Substitutions in an antibody Fv modelled against an archaeal HotDog ACOT-type protein

The site posed a problem of mixed chemistry: a binder had to cover hydrophobic side chains on strands, helices and loops while accommodating the charges and backbone groups among them. The target was a HotDog ACOT-type domain-containing protein from Euryarchaeota, possibly a single domain of it. Nothing was measured experimentally; all structures and binding effects were computational predictions.

Target sequence: MSIMDTSAGMAASKFAHREFVTISVDALKFRKPAYQGDLIRTTAKVVWTSPRTAGLHVTSCRMSRSKWEGEEICSGFFFMVAIDDSMKPISIPQFTPNTEEEKLFWNLAKTARDAMK

Starting Fv: VH: QVQLVQSGAEVKETGESLNISCKVSGNSFDIAILSWVRQMPGNGLEWMGRIIVIFDSINYRPSFQGHVTISADKSTSTAYLQWRSLKASDTAMYYCARPPRGGSVSGRGGGGLAIWGQGTMVTVSS VL: EIVMTQSPLTLPVTPGAPASISCRSSQSLLDILGNSLLDWYLQKPGQSPQLLIYLASKRFSGVPDRFSGSGSGTDFTLKISRVEAEDVGVYYCMQSITWSDFGQGTRLEIK

Backbone model:
């Protein structure tokens, strides 16, 4: 199970207090290689919603012991659907972007979702 | 448990239209990612395309683009594979298949195909 | 288009012996998550295909532990530690990074 998928699921569940299943993943940036033994930090946040779907931006960074900041090795959008015990899609709280950064990521996520078709 | 039940065998002539179906049992249709797979007589498997039902997002293998139409009907929990005009080379077994819960986490194809329909044999005479 | 090449195409095996099947892709199958999007399927005679291995190395639920998958990027191997009669059939690898492509299949036979 991927660290990025688990981080996305935890972030979505924290946002909406629901079980989520991952439906698709789309990349915004090309990845750099990650090697066995690398220290990897993964962060996820909800950046976009529709009535039953959350879009999360997930970033993984390689942490250098000689530097204070990590190097981004990959990022992408996860699109996840809230479900009940019968695996039927259910409604979630809606995210409203307020800052310019939030509006940017909302639009990037929406573009990624729309490009799937 | 989720099951995929396909429509029955078809015997058709070149130039006829055809619509074959794949019904998903239970309540998981909306989150399904359904692939269609062709197997010509005596040959291997060929992935044709898949639909992400909740997004109405369809990706075809390029060789099948424009030759078949994949669709879904949420009200009947049924996915479809449709030909407007059959060719003799369309004679094959057709499977629908899907992952067990959500879908492929990444990529644009249809991986993790744990659940398969029983297949629909299509015979097209020239 | 990603070309998937399996070898061998036919694999006769003595019962109880190990078996190994190779699958190579013309391009890397690594996704943004660091997974190799490579599955292994078995089609037994007269049956629908069944999933054995996903994400190159993860065994699907209910698949015996004598089956194992390995490899990353472009080179992948399916191993059967001890072949049994019920393992007869055609084995396919499949990539799903761009669309999906099956390998041409490996027919495992008991000699």
């Amino acid at each position: 199970m991927s660290i990025m998928d688990t981080s996305a699921g935890m972030a979505a569940s924290k946002f909406a207090h629901r079980e989520f299943v991952t439906i698709s993943v789309d990349a915004l940036k090309f990845r750099k290689p990650a090697y066995q033994g690398d220290l990897i930090r993964t962060t996820a946040k909800v950046v976009w919603t529709s009535p039953r779907t959350a879009g999360l931006h997930v970033t993984s960074c390689r942490m250098s012991r000689s530097k204070w900041e990590g190097e981004e090795i990959c990022s992408g959008f996860f699109f996840m659907v809230a479900i009940d015990d019968s695996m039927k899609p259910i409604s979630i709280p809606q995210f409203t972007p307020n800052t310019e950064e939030e509006k940017l990521f909302w639009n990037l996520a929406k573009t990624a979702r729309d490009a799937m078709k | 448990q989720v099951q995929l039940v396909q429509s029955g065998a078809e015997v058709k002539e070149t130039g006829e239209s055809l619509n074959i179906s794949c019904k998903v049992s239970g309540n998981s249709f909306d989150i399904a990612i359904l692939s269609w797979v062709r197997q010509m007589p005596g040959n291997g498997l060929e992935w044709m395309g898949r639909i992400i039902v909740i997004f109405d997002s369809i990706n075809y293998r390029p060789s099948f683009q424009g030759h078949v139409t994949i669709s879904a009907d949420k009200s009947t929990s049924t996915a479809y594979l449709q030909w407007r005009s059959l060719k003799a080379s369309d004679t094959a077994m057709y499977y629908c298949a899907r992952p067990p819960r959500g879908g492929s986490v990444s990529g644009r194809g249809g991986g993790g195909l744990a659940i398969w329909g029983q297949g629909t044999m299509v015979t097209v005479s020239s | 288009e990603i070309v998937m090449t399996q070898s061998p195409l036919t694999l006769p095996v003595t019962p109880g012996a190990p078996a190994s099947i190779s699958c190579r892709s013309s391009q890397s199958l690594l996704d943004i998550l660091g997974n190799s999007l490579l599955d292994w399927y078995l089609q037994k005679p007269g049956q629908s295909p069944q999933l054995l291995i996903y994400l190159a190395s993860k065994r699907f639920s209910g698949v015996p532990d004598r089956f194992s998958g390995s490899g990353s990027g472009t080179d992948f191997t399916l191993k059967i530690s001890r072949v049994e009669a019920e393992d007869v059939g055609v084995y396919y690898c499949m990539q799903s990074i761009t669309w999906s492509d099956f390998g041409q299949g490996t027919r495992l036979e008991i000699k």

Binder residues are labelled HC (heavy chain) or LC (light chain), and unlabelled residues belong to the target. Numbering runs sequentially along each chain. Each trial was made from, and compared with, the best design so far, called the reference.

In the starting model, HC Phe55 of CDR-H2 lay against Ile23, Thr53, Phe79, Arg113 and Met116. CDR-H1 met the loop around Met87, and CDR-H3 formed a backbone hydrogen bond with Val25. In CDR-L1, LC Ile32 and LC Leu33 covered a patch including Ala27, Cys74 and Phe78.

Trial 1. HC S28K with LC L33I was predicted to weaken binding greatly. HC Ser28 had rested on Met87, and LC Leu33 on Ser2 and Phe78. The variant could not be placed reliably, so neither the long cation nor the β-branched side chain could be singled out.

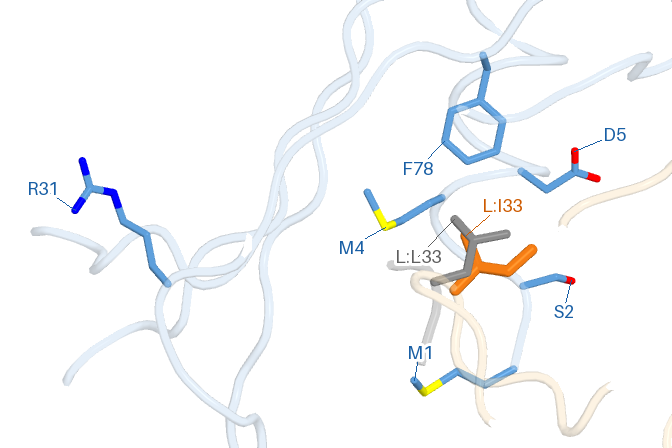
LC L33I near Ser2, Met4 and Phe78, with the old side chain gray, the new one orange and target residues blue. In every panel, a dashed line is a polar contact in that particular model; the text follows the consensus of the predictions, so the two can differ.

Trial 2. HC N27R/D56S left predicted affinity about the same. HC Arg27 leaned on Met87, where the asparagine had met Ser86, and HC Ser56 gave up a marginal contact with Lys117. Both positions appeared peripheral, and the starting design remained the reference.

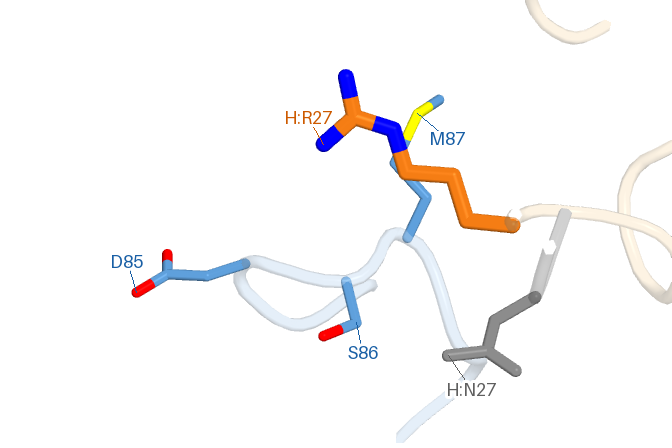
HC N27R beside Asp85, Ser86 and Met87.

Trial 3. HC R101Q came out level in the prediction and was not kept. Glutamine preserved packing on Met87 but lost the salt bridge to Glu19, while HC Ser104 and HC Val105 gained contacts with Ile23 and Ser24. The ion pair may have contributed little, or these gains may have offset its loss.

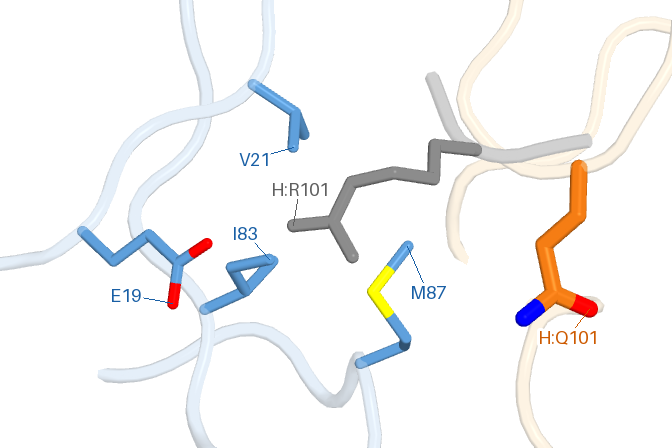
HC R101Q with Glu19, Val21, Ile83 and Met87.

Trial 4. HC I52R was expected to reduce affinity. The isoleucine had only grazed Ile23 and Met116, yet arginine left the binding mode uncertain. A long, charged side chain may have been hard to accommodate beside these nonpolar residues.

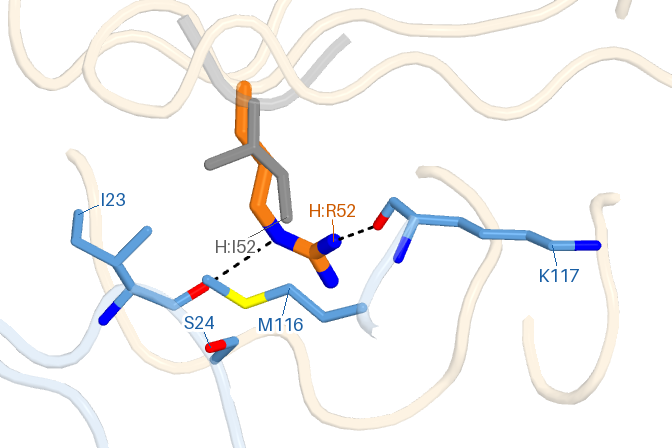
HC I52R near Ile23, Ser24 and Met116.

Trial 5. HC S28F/S106Y came out far behind in the prediction. Two serines, resting on Met87 and Val25 respectively, became aromatic, and no dependable model of the complex emerged. Crowding at either position was a plausible cause.

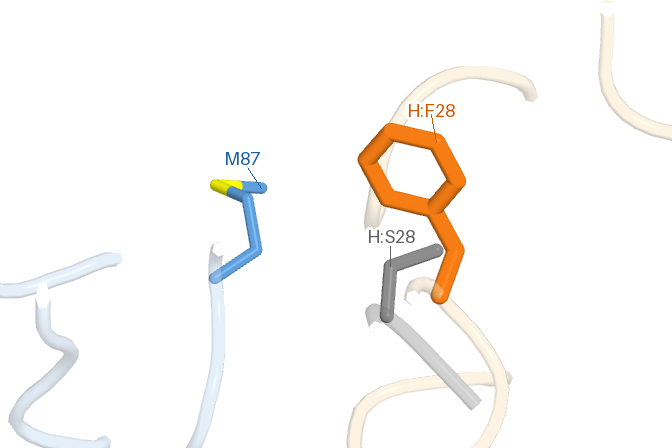
HC S28F beside Met87.

Trial 6. HC S57A/R108K was predicted to strengthen binding and became the reference. HC Ala57 still packed against Met116 and Lys117, without the serine's hydrogen bond to the Met116 backbone. HC Lys108 made no persistent contact, whereas the arginine had paired with Asp26. These losses did not explain the gain, and neither substitution was tested alone.

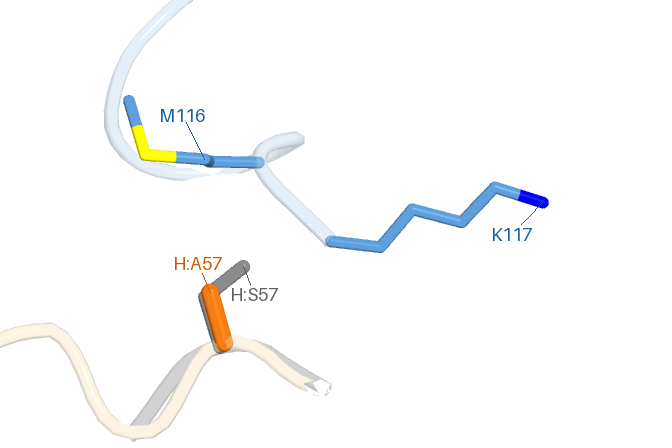
HC S57A against Met116 and Lys117.

Trial 7. The HC F55L/S104N variant was predicted to bind more weakly. Leucine retained Ile23 and Arg113 but no longer reached Thr53, Phe79 or Met116, and HC Asn104 merely brushed Asp5 and Thr22. HC Arg50 also lost a hydrogen bond to the Lys117 backbone. Removal of the broad aromatic ring seemed the likelier cause, although it was not isolated.

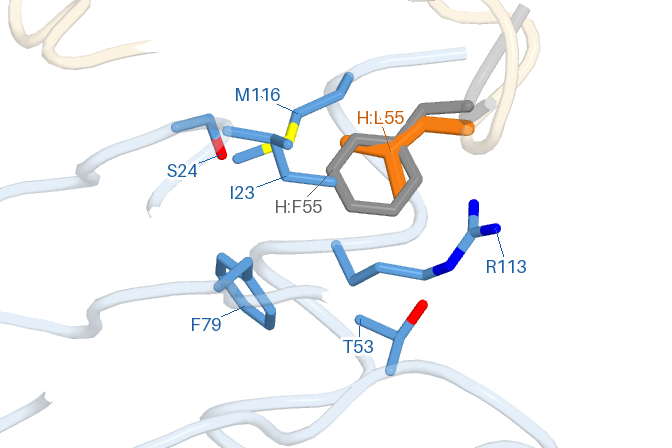
HC F55L among Ile23, Thr53, Phe79, Arg113 and Met116.

Trial 8. HC A57G with LC D31G came out behind in the prediction. Without its methyl group, HC position 57 scarcely met Met116 or Lys117, and the hydrogen bond from HC Arg50 disappeared. LC position 31 stayed at the fringe of Arg31. Lost packing or the flexibility of two added glycines could have accounted for the decline.

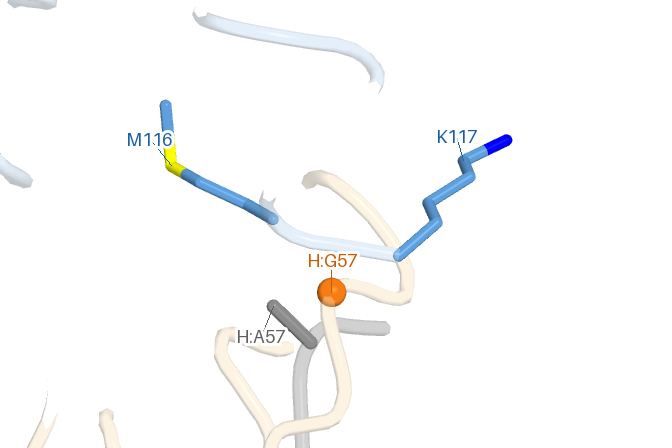
HC A57G next to Met116 and Lys117.

Trial 9. HC I52N was expected to reduce affinity sharply. A polar amide replaced the hydrocarbon bordering Ile23 and Met116, and the complex could not be modelled with confidence. Together with trial 4, this suggested that the position needed nonpolar character, perhaps to support CDR-H2 itself.

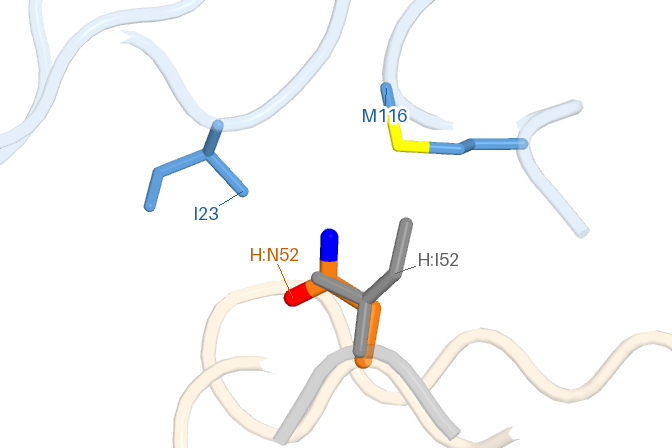
HC I52N laid onto the earlier design's pose, near Ile23 and Met116.

Trial 10. HC S28R with LC I32L was predicted to weaken binding. HC Arg28 made fuller contact with Met87, but nearby HC Ile31 lost Val21, Ile23 and Val81. LC Leu32 met Met4, giving up the isoleucine's packing on Ala27 and Cys74 and its backbone hydrogen bond to Arg31. Either loop's rearrangement could have been responsible.

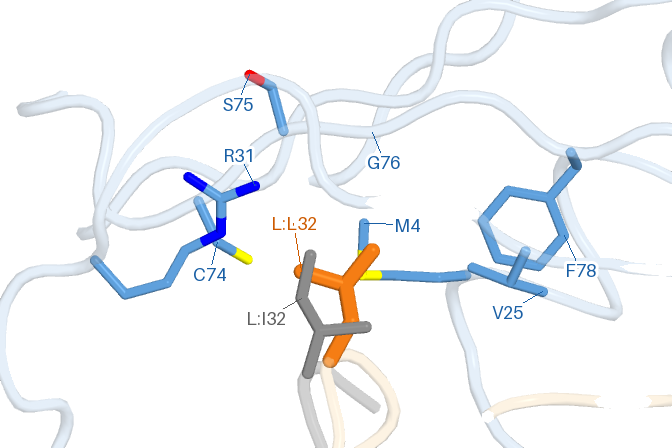
LC I32L with Met4, Val25, Arg31 and Cys74.

Trial 11. Much weaker binding was predicted for HC I31F/G103E. The phenylalanine kept Val21, Ile23 and Val81 and exchanged Met87 for Pro89. HC Glu103 lost the glycine's backbone hydrogen bond with Thr22, and HC Arg101 let go of Glu19 and Met87. The glutamate may have displaced CDR-H3, though the ring could also have contributed.

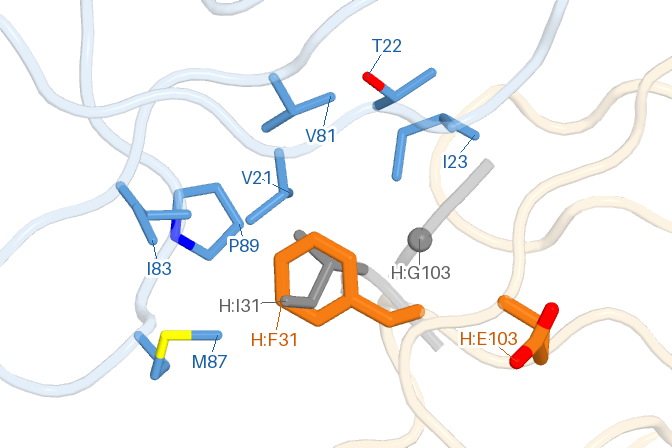
HC I31F/G103E with Val21, Thr22, Ile23, Val81, Met87 and Pro89.

Trial 12. LC L33R was expected to enhance affinity greatly and became the reference. Arginine retained the leucine's packing on Ser2, Met4 and Phe78, extended it to Val25, and formed a salt bridge with Asp5. Its aliphatic stem and charged tip evidently suited a hydrophobic patch bordered by an acid. HC Phe55 also gained Val81 and HC Val105 a backbone hydrogen bond with Ile23, although HC Ile31 lost Val21 and Val81.

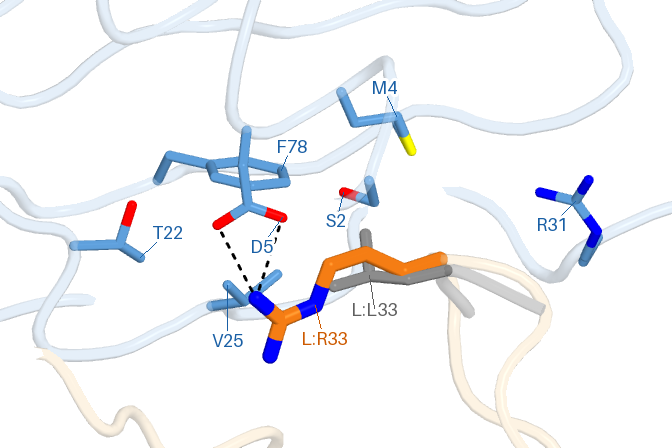
LC L33R among Ser2, Met4, Asp5, Val25 and Phe78.

Trial 13. LC G34E made no appreciable difference to predicted binding and was not carried forward. The glycine had lain at the edge of Arg31, and the glutamate found no lasting partner. A nearby opposite charge was thus not enough to produce a salt bridge.

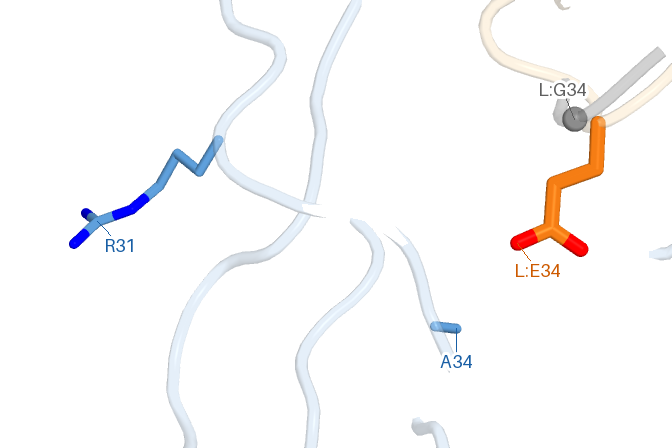
LC G34E near Arg31 and Ala34.

Trial 14. HC D30Y with LC R33Q fell far behind in the prediction. HC Tyr30 packed on Pro89, as the aspartate had. LC Gln33 kept Ser2, Met4 and Phe78 and hydrogen-bonded to Ser2 and the Asp5 backbone, but lost Val25 and the salt bridge. The HC gains of trial 12 also vanished. Neutral hydrogen bonds seemed a poor replacement for the ion pair, though a cost from the tyrosine was not excluded.

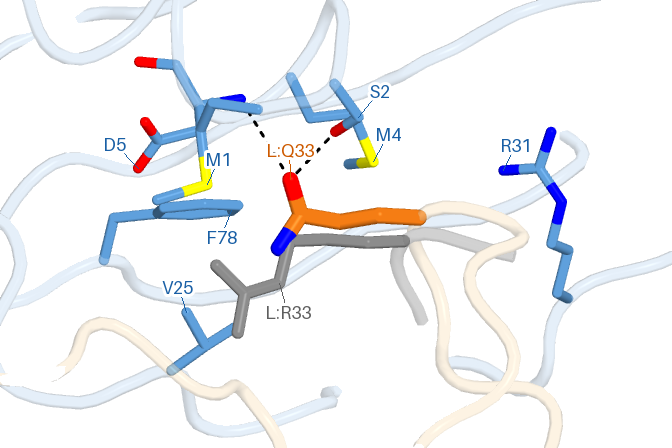
LC R33Q with Ser2, Met4, Asp5, Val25 and Phe78.

Trial 15. HC A57S with LC I32T was predicted to bind far more weakly. The serine restored its hydrogen bond to the Met116 backbone. LC Thr32 moved to Leu28 and Phe30, abandoning Met4, Val25, Ala27, Cys74 and the hydrogen bond to Arg31, while HC Gly107 lost its backbone bond with Val25. The smaller, polar threonine probably fitted the patch poorly, but the pair also reversed part of trial 6.

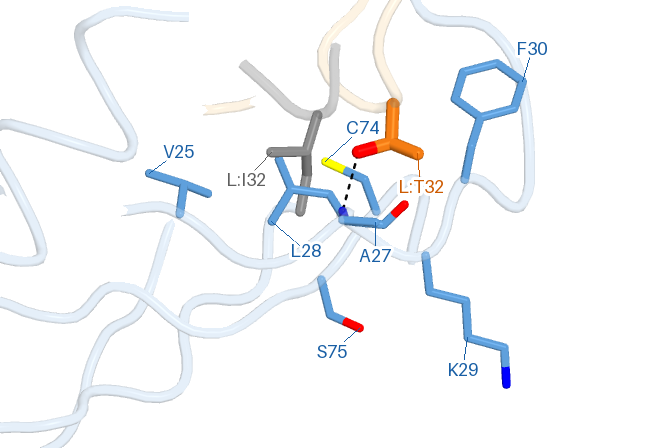
LC I32T near Val25, Ala27, Leu28, Phe30 and Cys74.

Trial 16. A large reduction in affinity was expected from HC N27V/F55M. HC Val27 shed faint contacts with the Met87 loop. HC Met55 kept Phe79 and Arg113 and made a backbone hydrogen bond to the latter, but lost Ile23, Thr53, Val81 and Met116. As in trial 7, an aliphatic side chain covered less than the ring, which probably mattered more than the peripheral change.

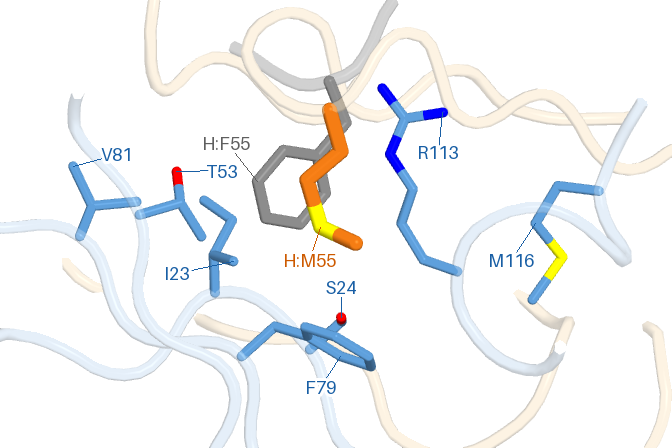
HC F55M among Ile23, Thr53, Phe79, Val81, Arg113 and Met116.

Trial 17. HC S106A was predicted to weaken binding. Serine and alanine both made only slight contact with Val25, but neighbouring HC Gly107 lost its backbone hydrogen bond to that residue. A new salt bridge between HC Lys108 and Asp26 did not compensate. The hydroxyl may have helped hold CDR-H3 in shape against the strand.

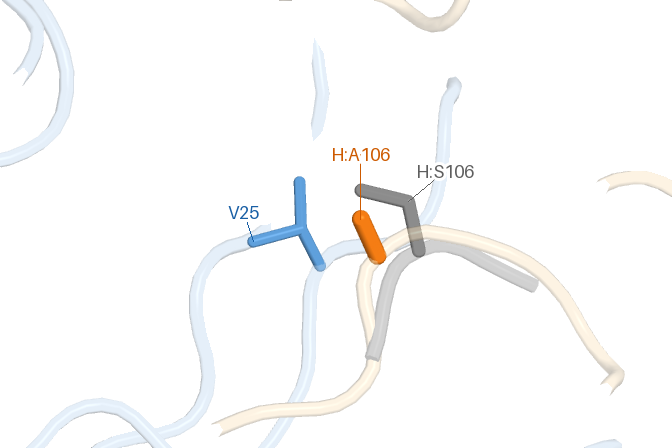
HC S106A beside Val25.

The best design was that of trial 12, carrying HC S57A/R108K and LC L33R. It was predicted to bind much more tightly than the starting Fv, with a confidently modelled interface.

Final Fv: VH: QVQLVQSGAEVKETGESLNISCKVSGNSFDIAILSWVRQMPGNGLEWMGRIIVIFDAINYRPSFQGHVTISADKSTSTAYLQWRSLKASDTAMYYCARPPRGGSVSGKGGGGLAIWGQGTMVTVSS VL: EIVMTQSPLTLPVTPGAPASISCRSSQSLLDIRGNSLLDWYLQKPGQSPQLLIYLASKRFSGVPDRFSGSGSGTDFTLKISRVEAEDVGVYYCMQSITWSDFGQGTRLEIK

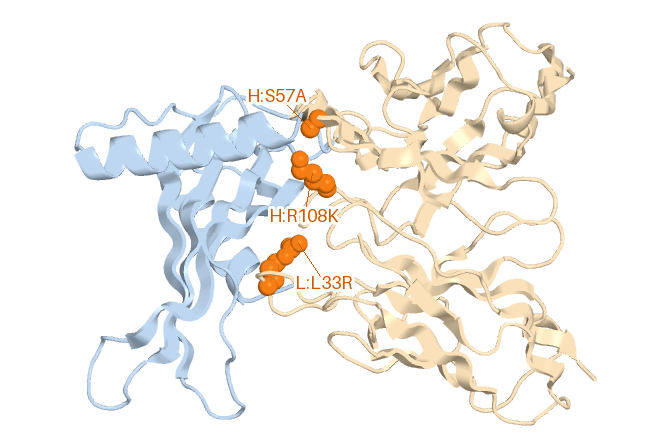
The final complex, with the target pale blue, the binder pale orange and side chains differing from the start as orange spheres.

The predictions favored a binder held at three places. In CDR-L1, the clearest preference was for LC Arg33, covering Met4, Val25 and Phe78 while pairing with Asp5, with hydrophobic LC Ile32 beside it on Ala27 and Cys74. In CDR-H2, they favored aromatic HC Phe55 between Ile23, Phe79 and Met116, supported by nonpolar HC Ile52 and, less certainly, small HC Ala57. In CDR-H3, they favored backbone hydrogen bonds from HC Val105 and HC Gly107 to the Ile23–Val25 strand, with serine retained at HC position 106.

Charged or polar replacements for HC Ile52 and alanine at HC position 106 were disfavored on their own. Paired substitutions also cautioned against bulk at HC position 28, glutamate at HC position 103, and replacing HC Phe55 or LC Ile32. Salt bridges to Glu19 and Asp26 appeared dispensable, and added charge was clearly favored only where the same side chain both packed on the target and reached a partner.